Nanobody design against a Rho-binding antiterminator

The target was the Rho-binding antiterminator from Alteromonas sp. 5E99-2, possibly a single domain of the protein. Its site consisted mostly of β-strands, with a few loop residues, and mixed hydrophobic side chains with polar and acidic ones.

Target sequence: MISCSDYDYIELVCLYKMTVELHFEGFSIIGVAHDTKRNSELLEGIQLIIEDDVQWYPLDTLLAMTAITKNTFFQHLEFSH

Starting binder, a nanobody (VHH) of 118 residues: QVQLVEYGGGSVQAGGYLRLSCVASGSSVRRSALGWYRQAPGKERELVASISFTGYTVYADSVKGRFTISRDNAKNTVYLQMNSLKPEDTAVYYCAAVGRSPDTPDYWGQGTQVTVSS

In silico complex, binder last:
């Protein structure tokens, strides 16, 4: 489970519909941050829009996030669990 | 149509160096993470290194400090600089592109042989 302060950045990218790259162990993906959602197993995740499709990714294994959208909040974040 | 073409394989003495490159083509992999995997005879294919579109890198423990992955997004080309090569680095090296799935890369090159003799 990511920290409360780290979760604020997840909500921020969704609020501003930022394009981000999410980094997992051995896997990275680019999409537009859409919303947060629990899956059927009640795990918290982030929804990305990728080429008009919504894809869900878990937050508990998210290692880092890089902003592609220029902004004043962050460029790159390493998440603590 | 996605194509991954590897260059730079060959034979070297232990302690030597090689530089691999892989040109990825196809609009569907333009922003994909790219990586290098290797397979020695009788062994399973293993991740060596990967690099995301924004430059986030992952290395296998066995190559950390010796190998460096990099990419040129304008050419959609990924490179693997292999220094301080050891006989145990001998394998077929494959370029790969990751799609939307976290499990395995969606696209693979044909592979290039790297042989390190003692």
């Amino acid at each position: 489970m990511i920290s409360c302060s780290d979760y604020d950045y997840i909500e921020l990218v969704c609020l501003y519909k930022m394009t981000v790259e999410l980094h997992f162990e051995g896997f990275s993906i680019i999409g537009v941050a859409h919303d947060t959602k629990r899956n059927s197993e009640l795990l918290e995740g982030i929804q990305l829009i990728i080429e008009d499709d919504v894809q869900w990714y878990p937050l508990d294994t998210l290692l880092a996030m890089t902003a592609i959208t220029k902004n004043t909040f962050f460029q790159h974040l390493e998440f603590s669990h | 149509q996605v194509q991954l073409v590897e260059y730079g394989g060959g034979s070297v003495q232990a302690g030597g160096y090689l530089r691999l490159s892989c040109v990825a083509s196809g609009s569907s992999v333009r922003r994909s993470a790219l990586g290098w995997y290797r397979q020695a005879p009788g062994k399973e294919r293993e991740l060596v290194a990967s690099i995301s579109f924004t430059g986030y890198t992952v290395y296998a423990d066995s190559v950390k400090g010796r190998f460096t992955i990099s990419r040129d997004n304008a050419k959609n080309t990924v490179y693997l600089q292999m220094n301080s090569l050891k006989p145990e680095d001998t394998a077929v090296y494959y370029c790969a592109a990751v799609g939307r799935s976290p499990d395995t890369p969606d696209y693979w090159g044909q592979g290039t042989q790297v042989t390190v003799s003692s």

All structures and outcomes were computed rather than measured, so every verdict on binding is a prediction from a modelled interface. Residues are numbered sequentially along each chain, not by an antibody scheme. Each candidate made one change to the running best, initially the starting binder, and was compared with it.

Candidate 1. R100->F in CDR3 gave a far poorer predicted binder. The arginine had formed salt bridges with target E51 and D53 while lying against I29 and I50. With phenylalanine, the binder could not be placed reliably. A ring offers hydrophobic surface but no charge, so losing the acidic partners was a likely cause.

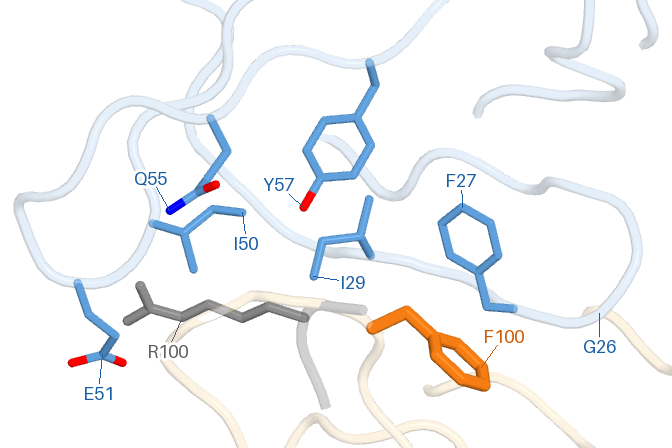
R100->F, with the old side chain in gray, the new one in orange and target residues, including I29, I50 and E51, in blue. Throughout, dashed lines are the polar contacts of just the one model drawn; the text counts only contacts that most of the models share.

Candidate 2. T54->R in CDR2 underperformed badly in silico. The threonine had hydrogen-bonded to target E21 through both backbone and side chain, and nestled against E21, T66 and I68. The variant had no dependable pose. Although its charge complements E21, arginine was probably too long for this space.

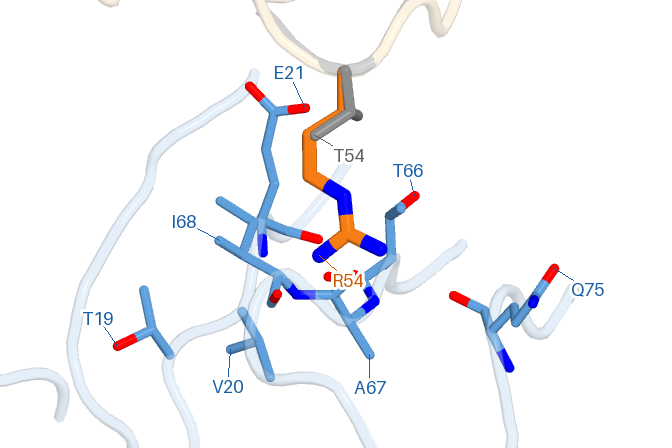
T54->R laid onto the earlier design's pose, near target E21, T66 and I68.

Candidate 3. With R31->F in CDR1, the nanobody was a much poorer predicted binder. R31 had rested against target I30, and no convincing complex emerged after the change. Phenylalanine could in principle pack on an isoleucine too, so that contact did not explain the loss.

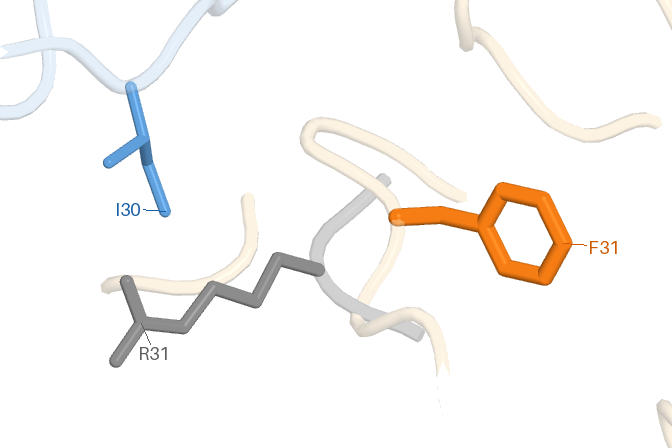
R31->F superimposed on the earlier design's pose, beside target I30.

Candidate 4. V98->Q in CDR3 outperformed the starting binder in silico by a wide margin. Valine had only packed against target F27. Glutamine kept that contact and added hydrogen bonds to the backbone of target G26 and S28. Its longer, amide-tipped side chain apparently satisfied main-chain groups that valine could not. This design became the running best.

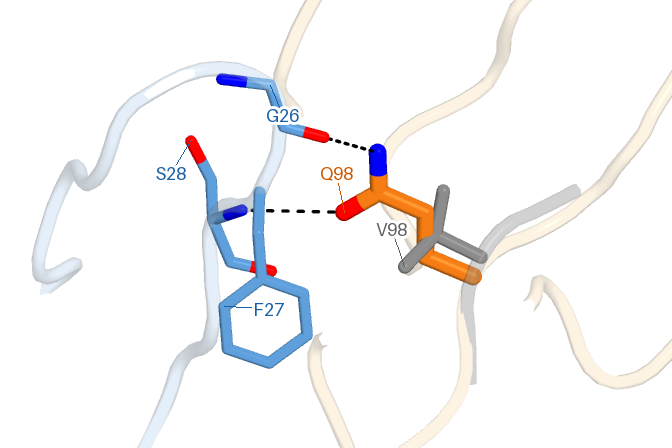
V98->Q with target G26, F27 and S28.

Candidate 5. Y56->K in CDR2 made a poorer predicted binder than the running best. Tyrosine had lain against target H23, A64 and H76, whereas lysine found no lasting partner and the binder sat differently. A flexible, charged chain seemed a poor substitute for a flat ring on this patch.

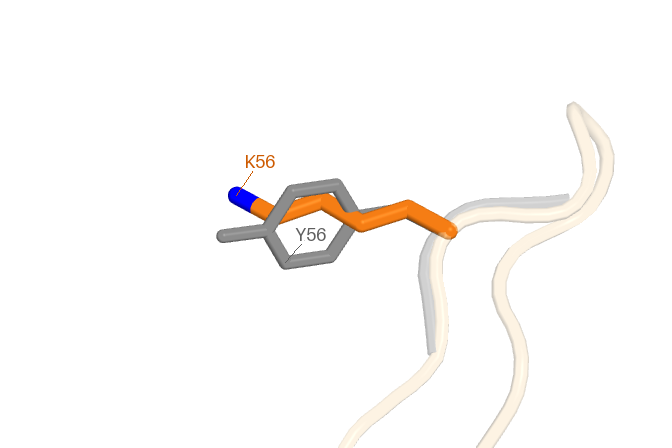
Y56->K, with the old binder laid onto the new pose and no target residue close enough to draw.

Candidate 6. F53->Y in CDR2 performed about the same as the running best in silico. Both residues made a backbone hydrogen bond to target E21 and leaned on I30, suggesting that the added hydroxyl contributed little. Elsewhere, binder V58 lost its contact with target G26. The change was not kept.

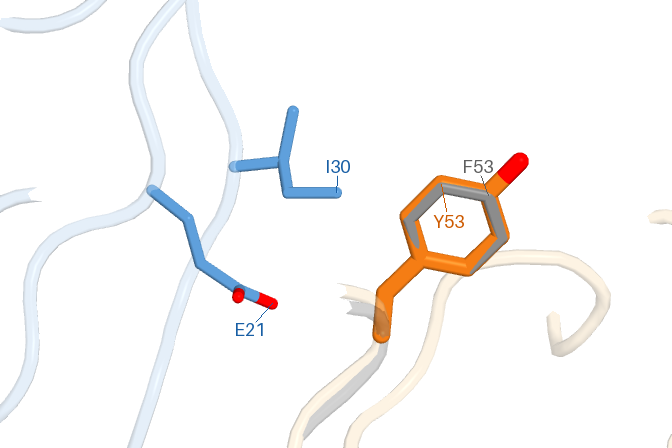
F53->Y beside target E21 and I30.

Candidate 7. F53->N yielded a far poorer predicted binder. Where phenylalanine had covered target I30 and bonded to E21 through its backbone, the asparagine variant had no reliable placement. A small polar side chain presumably could not replace the ring's hydrophobic packing.

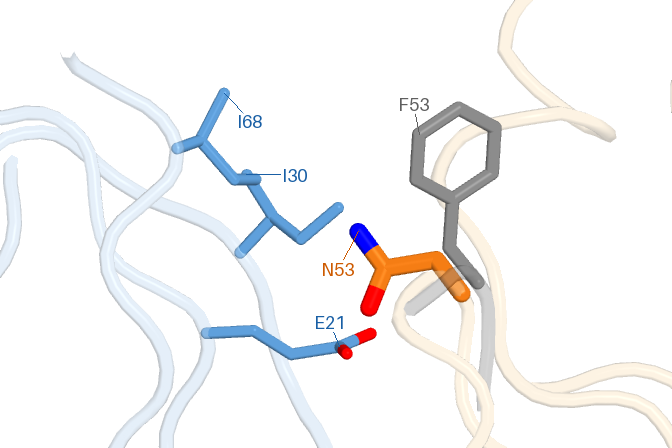
F53->N laid onto the earlier design's pose, with target E21, I30 and I68.

Candidate 8. F53->L strongly underperformed in silico. The modelled complex was too uncertain to show whether the contacts with target E21 and I30 survived. Leucine is nonpolar but branched, so the result suggested that hydrophobicity alone was not enough here.

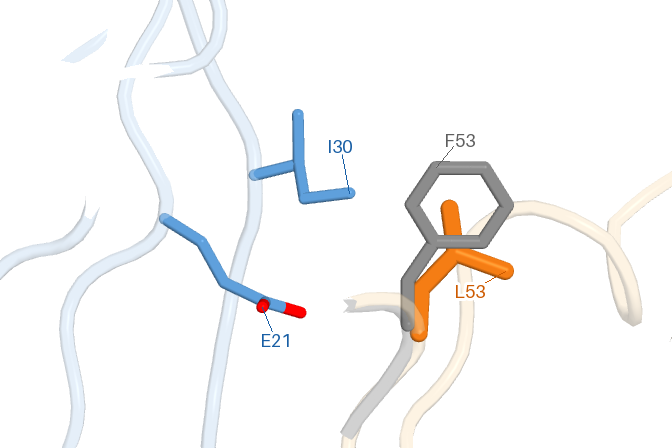
F53->L next to target E21 and I30.

Candidate 9. T54->E produced a much poorer predicted binder. It removed the hydroxyl that had bonded to target E21, and no trustworthy pose remained. Repulsion from E21 may have contributed, but since arginine had also failed, the simpler inference was that long, charged side chains fit badly beside target T66 and I68.

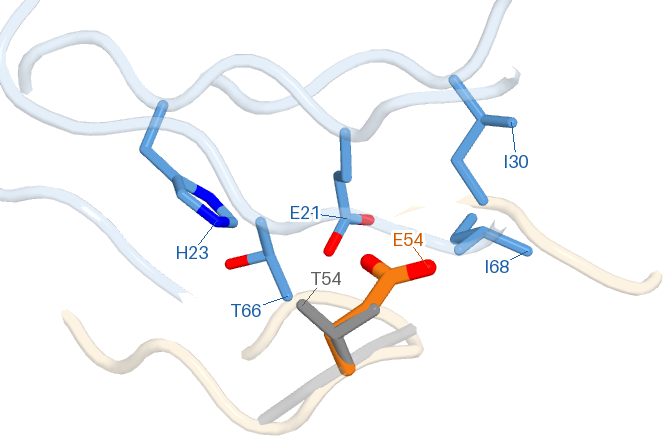
T54->E overlaid on the earlier design's pose, near target E21, T66 and I68.

Candidate 10. S101->W in CDR3 underperformed the running best heavily in silico. Serine had only grazed target F27, while tryptophan settled against Q55. Binder R100 lost its own packing on target Q55, and binder V58 lost contact with target G26. The bulky ring seemed to gain its contact at the expense of existing ones.

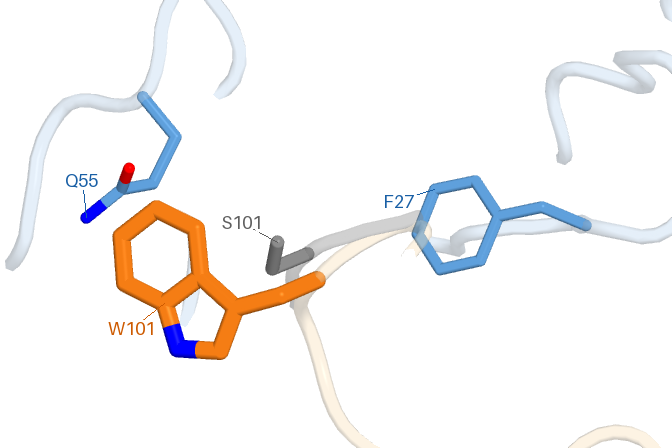
S101->W with target F27 and Q55.

Candidate 11. The F53->M variant was a far poorer predicted binder. Methionine retained both the backbone hydrogen bond to target E21 and the packing on I30, but binder R31 no longer touched I30. Together with the other replacements at 53, this pointed to a need for an aromatic ring, perhaps partly to support R31.

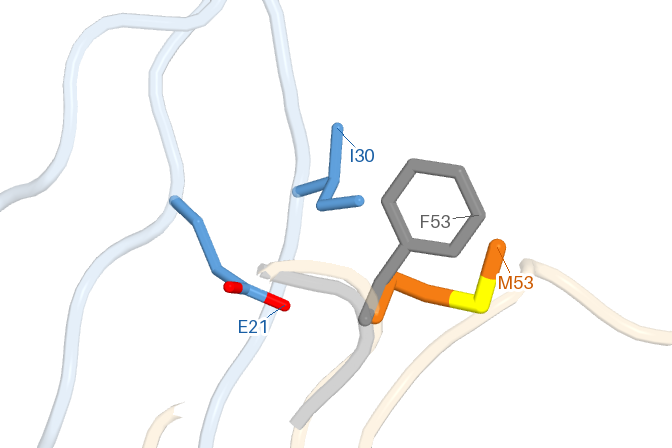
F53->M alongside target E21 and I30.

Candidate 12. V58->S in CDR2 gave a better predicted binder. Valine had simply rested against target G26, whereas serine hydrogen-bonded to its backbone. Glycine leaves its main chain accessible, which probably suited a small polar partner. The change joined Q98 in the running best.

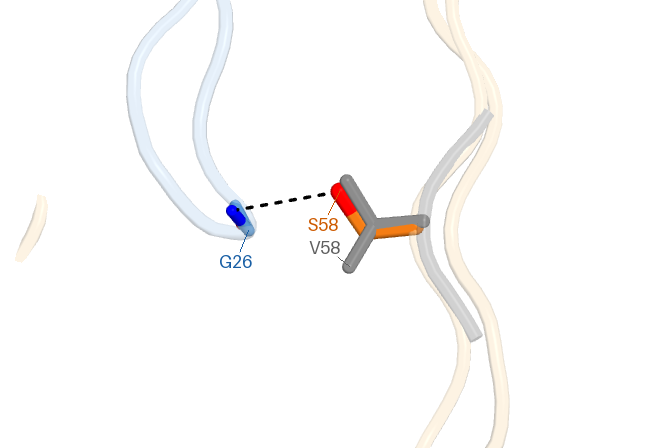
V58->S beside target G26.

Candidate 13. R100->N underperformed in silico. In the running best, arginine formed salt bridges with target E51 and D53, hydrogen-bonded to the I50 backbone, packed against I50 and Q55, and bonded to Y57 through its own backbone. Asparagine kept the Y57 bond and lay against I29 and I50, but lost the rest. As with phenylalanine, the missing charge and reach were the likely cost.

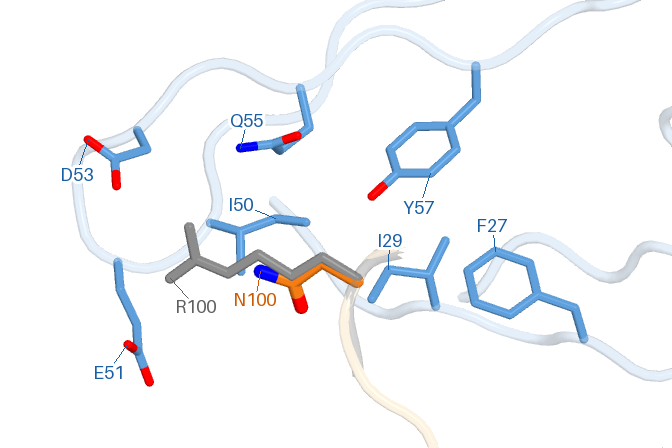
R100->N among target I29, I50, E51, D53, Q55 and Y57.

Candidate 14. G99->F in CDR3 left a much poorer predicted binder. Glycine had brushed target F27 and I29, and phenylalanine made similarly faint contact with I29 and I50. On either side, binder Q98 lost its hydrogen bonds to target G26 and S28, and binder R100 its packing on target I50. Glycine's small size or flexibility probably let both neighbours sit well.

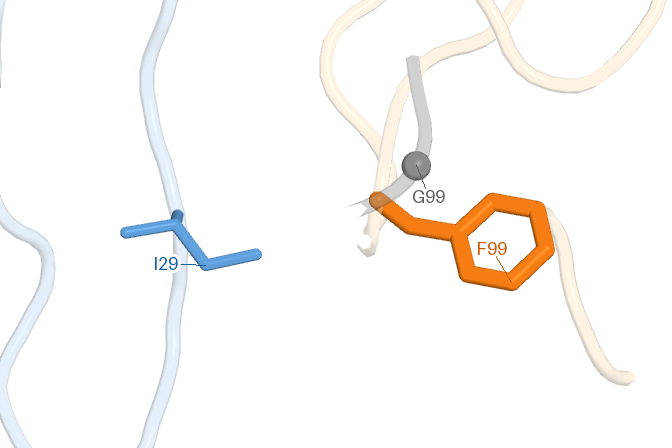
G99->F near target I29.

Candidate 15. F53->Y, now in the design carrying S58, roughly matched the running best in silico. Tyrosine again preserved the backbone bond to target E21 and the contact with I30, consistent with either ring serving here. F53 stayed.

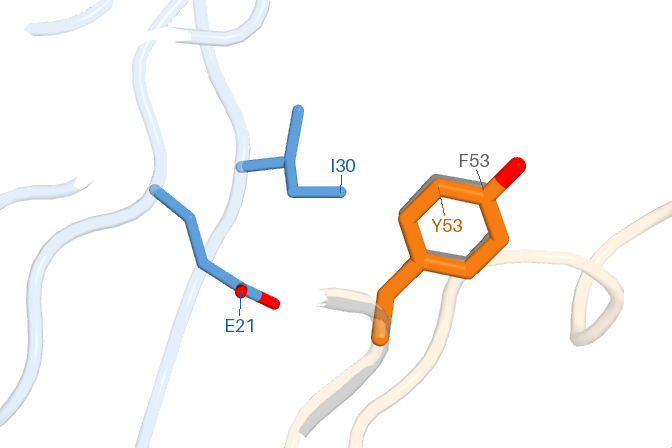
F53->Y shown with target E21 and I30.

Candidate 16. Y56->K, also repeated with S58 present, underperformed sharply in silico. The ring's packing on target H23, A64 and H76 disappeared, lysine held no stable contact, and the pose changed. The hydrogen bond from binder S58 evidently could not compensate.

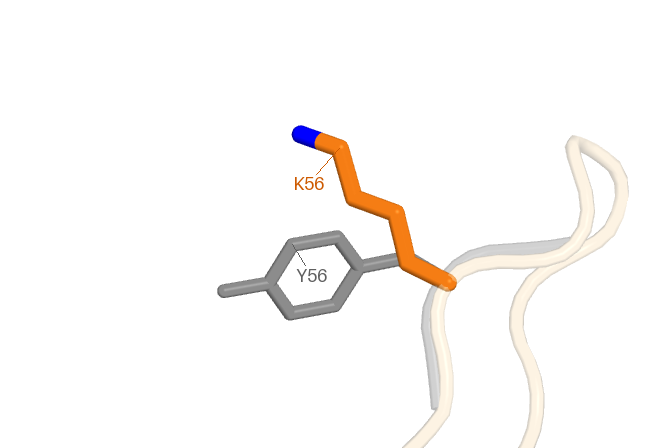
Y56->K, with the old binder superimposed on the new pose and no target residue within drawing range.

Candidate 17. S52->G in CDR2 outperformed the running best in silico. Serine's hydrogen bond to target E21 was lost, and glycine only skimmed E21 and S28. However, binder A33 and S50 gained packing on target S28 and G26, respectively, and binder T54 gained a hydrogen bond to target T66. Removing the side chain may have let the surrounding surface settle closer. The change was carried forward.

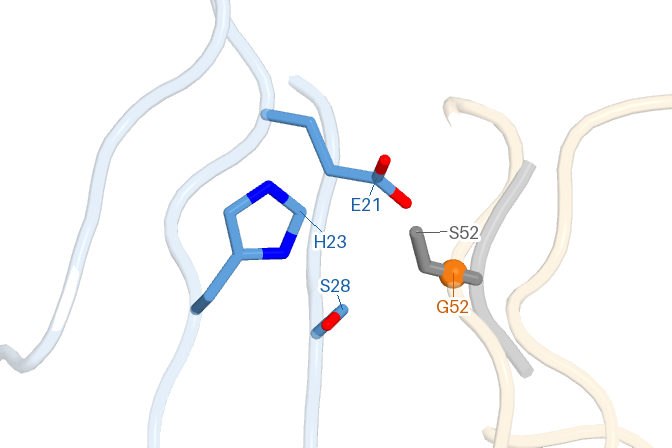
S52->G with target E21, H23 and S28.

Candidate 18. Y56->N resulted in a far poorer predicted binder. Without the tyrosine against target H23, A64 and H76, the binder's position became uncertain. Neutral asparagine had now failed as well as charged lysine, suggesting that loss of the broad aromatic side chain was the shared problem.

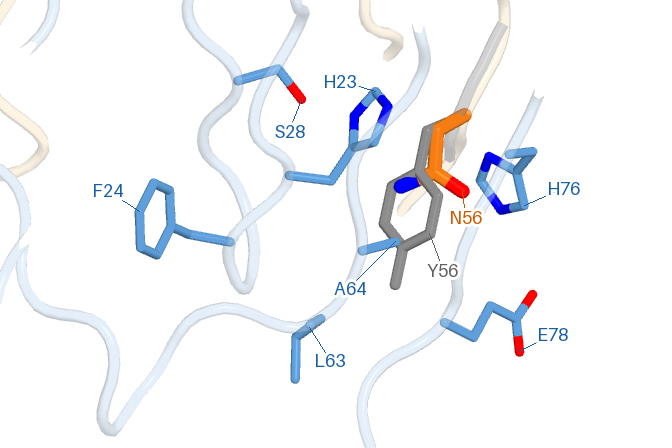
Y56->N with target residues including H23, A64 and H76.

Candidate 19. A33->P in CDR1 greatly underperformed in silico. Alanine had sat against target S28, and the proline variant gave no credible pose. Proline restricts the backbone and removes its amide hydrogen, so it may have distorted this part of the nanobody.

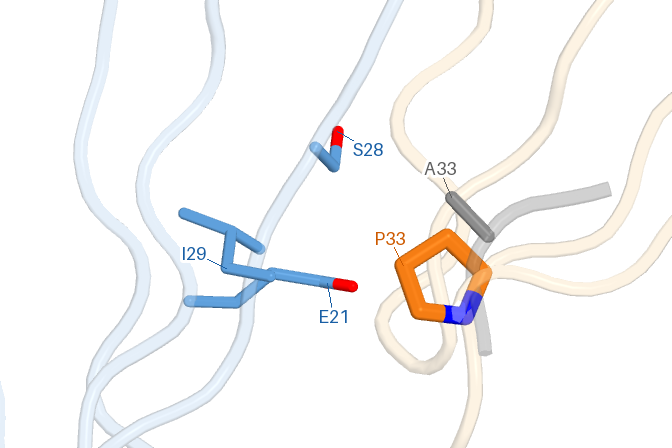
A33->P near target E21, S28 and I29.

The best design overall was candidate 17, which combined S52->G, V58->S and V98->Q. It was a far better predicted binder than the starting nanobody, and its interface was modelled with confidence.

Final sequence: QVQLVEYGGGSVQAGGYLRLSCVASGSSVRRSALGWYRQAPGKERELVASIGFTGYTSYADSVKGRFTISRDNAKNTVYLQMNSLKPEDTAVYYCAAQGRSPDTPDYWGQGTQVTVSS

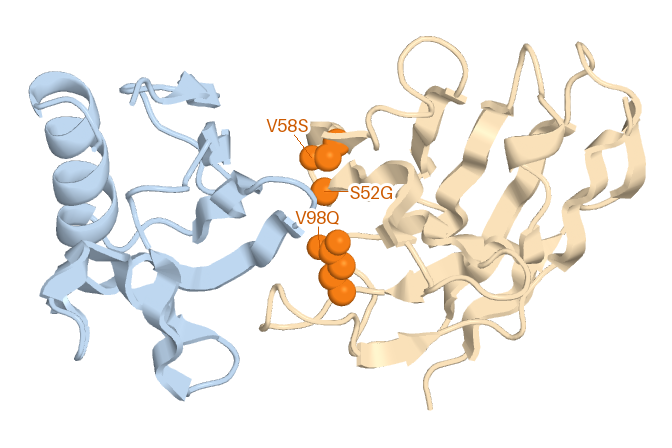
The whole final complex, with the target in pale blue, the binder in pale orange and the side chains that differ from the start as orange spheres.

Against this target, the predictions favored polar side chains able to reach the backbone at G26 and S28. Binder Q98 bonded to both while packing on target F27, and binder S58 bonded to G26. They also favored arginine at binder position 100, opposite target E51 and D53. In CDR2, they preferred phenylalanine or tyrosine at 53 over target I30, threonine at 54 for hydrogen bonds to target E21 and T66, and tyrosine at 56 against target H23, A64 and H76.

Around these anchors, the predictions favored small binder residues (A33, G52, G99 and S101), apparently because they left neighbours room to engage, and favored keeping R31 against target I30. Binder L47 and S50 on target G26, and binder P102 on target F27, completed the interface but were never varied. The changes to avoid, by these predictions, were non-aromatic residues at 53 or 56, long charged ones at 54, loss of the charge at 100, phenylalanine at 31, proline at 33, and bulky rings at 99 or 101.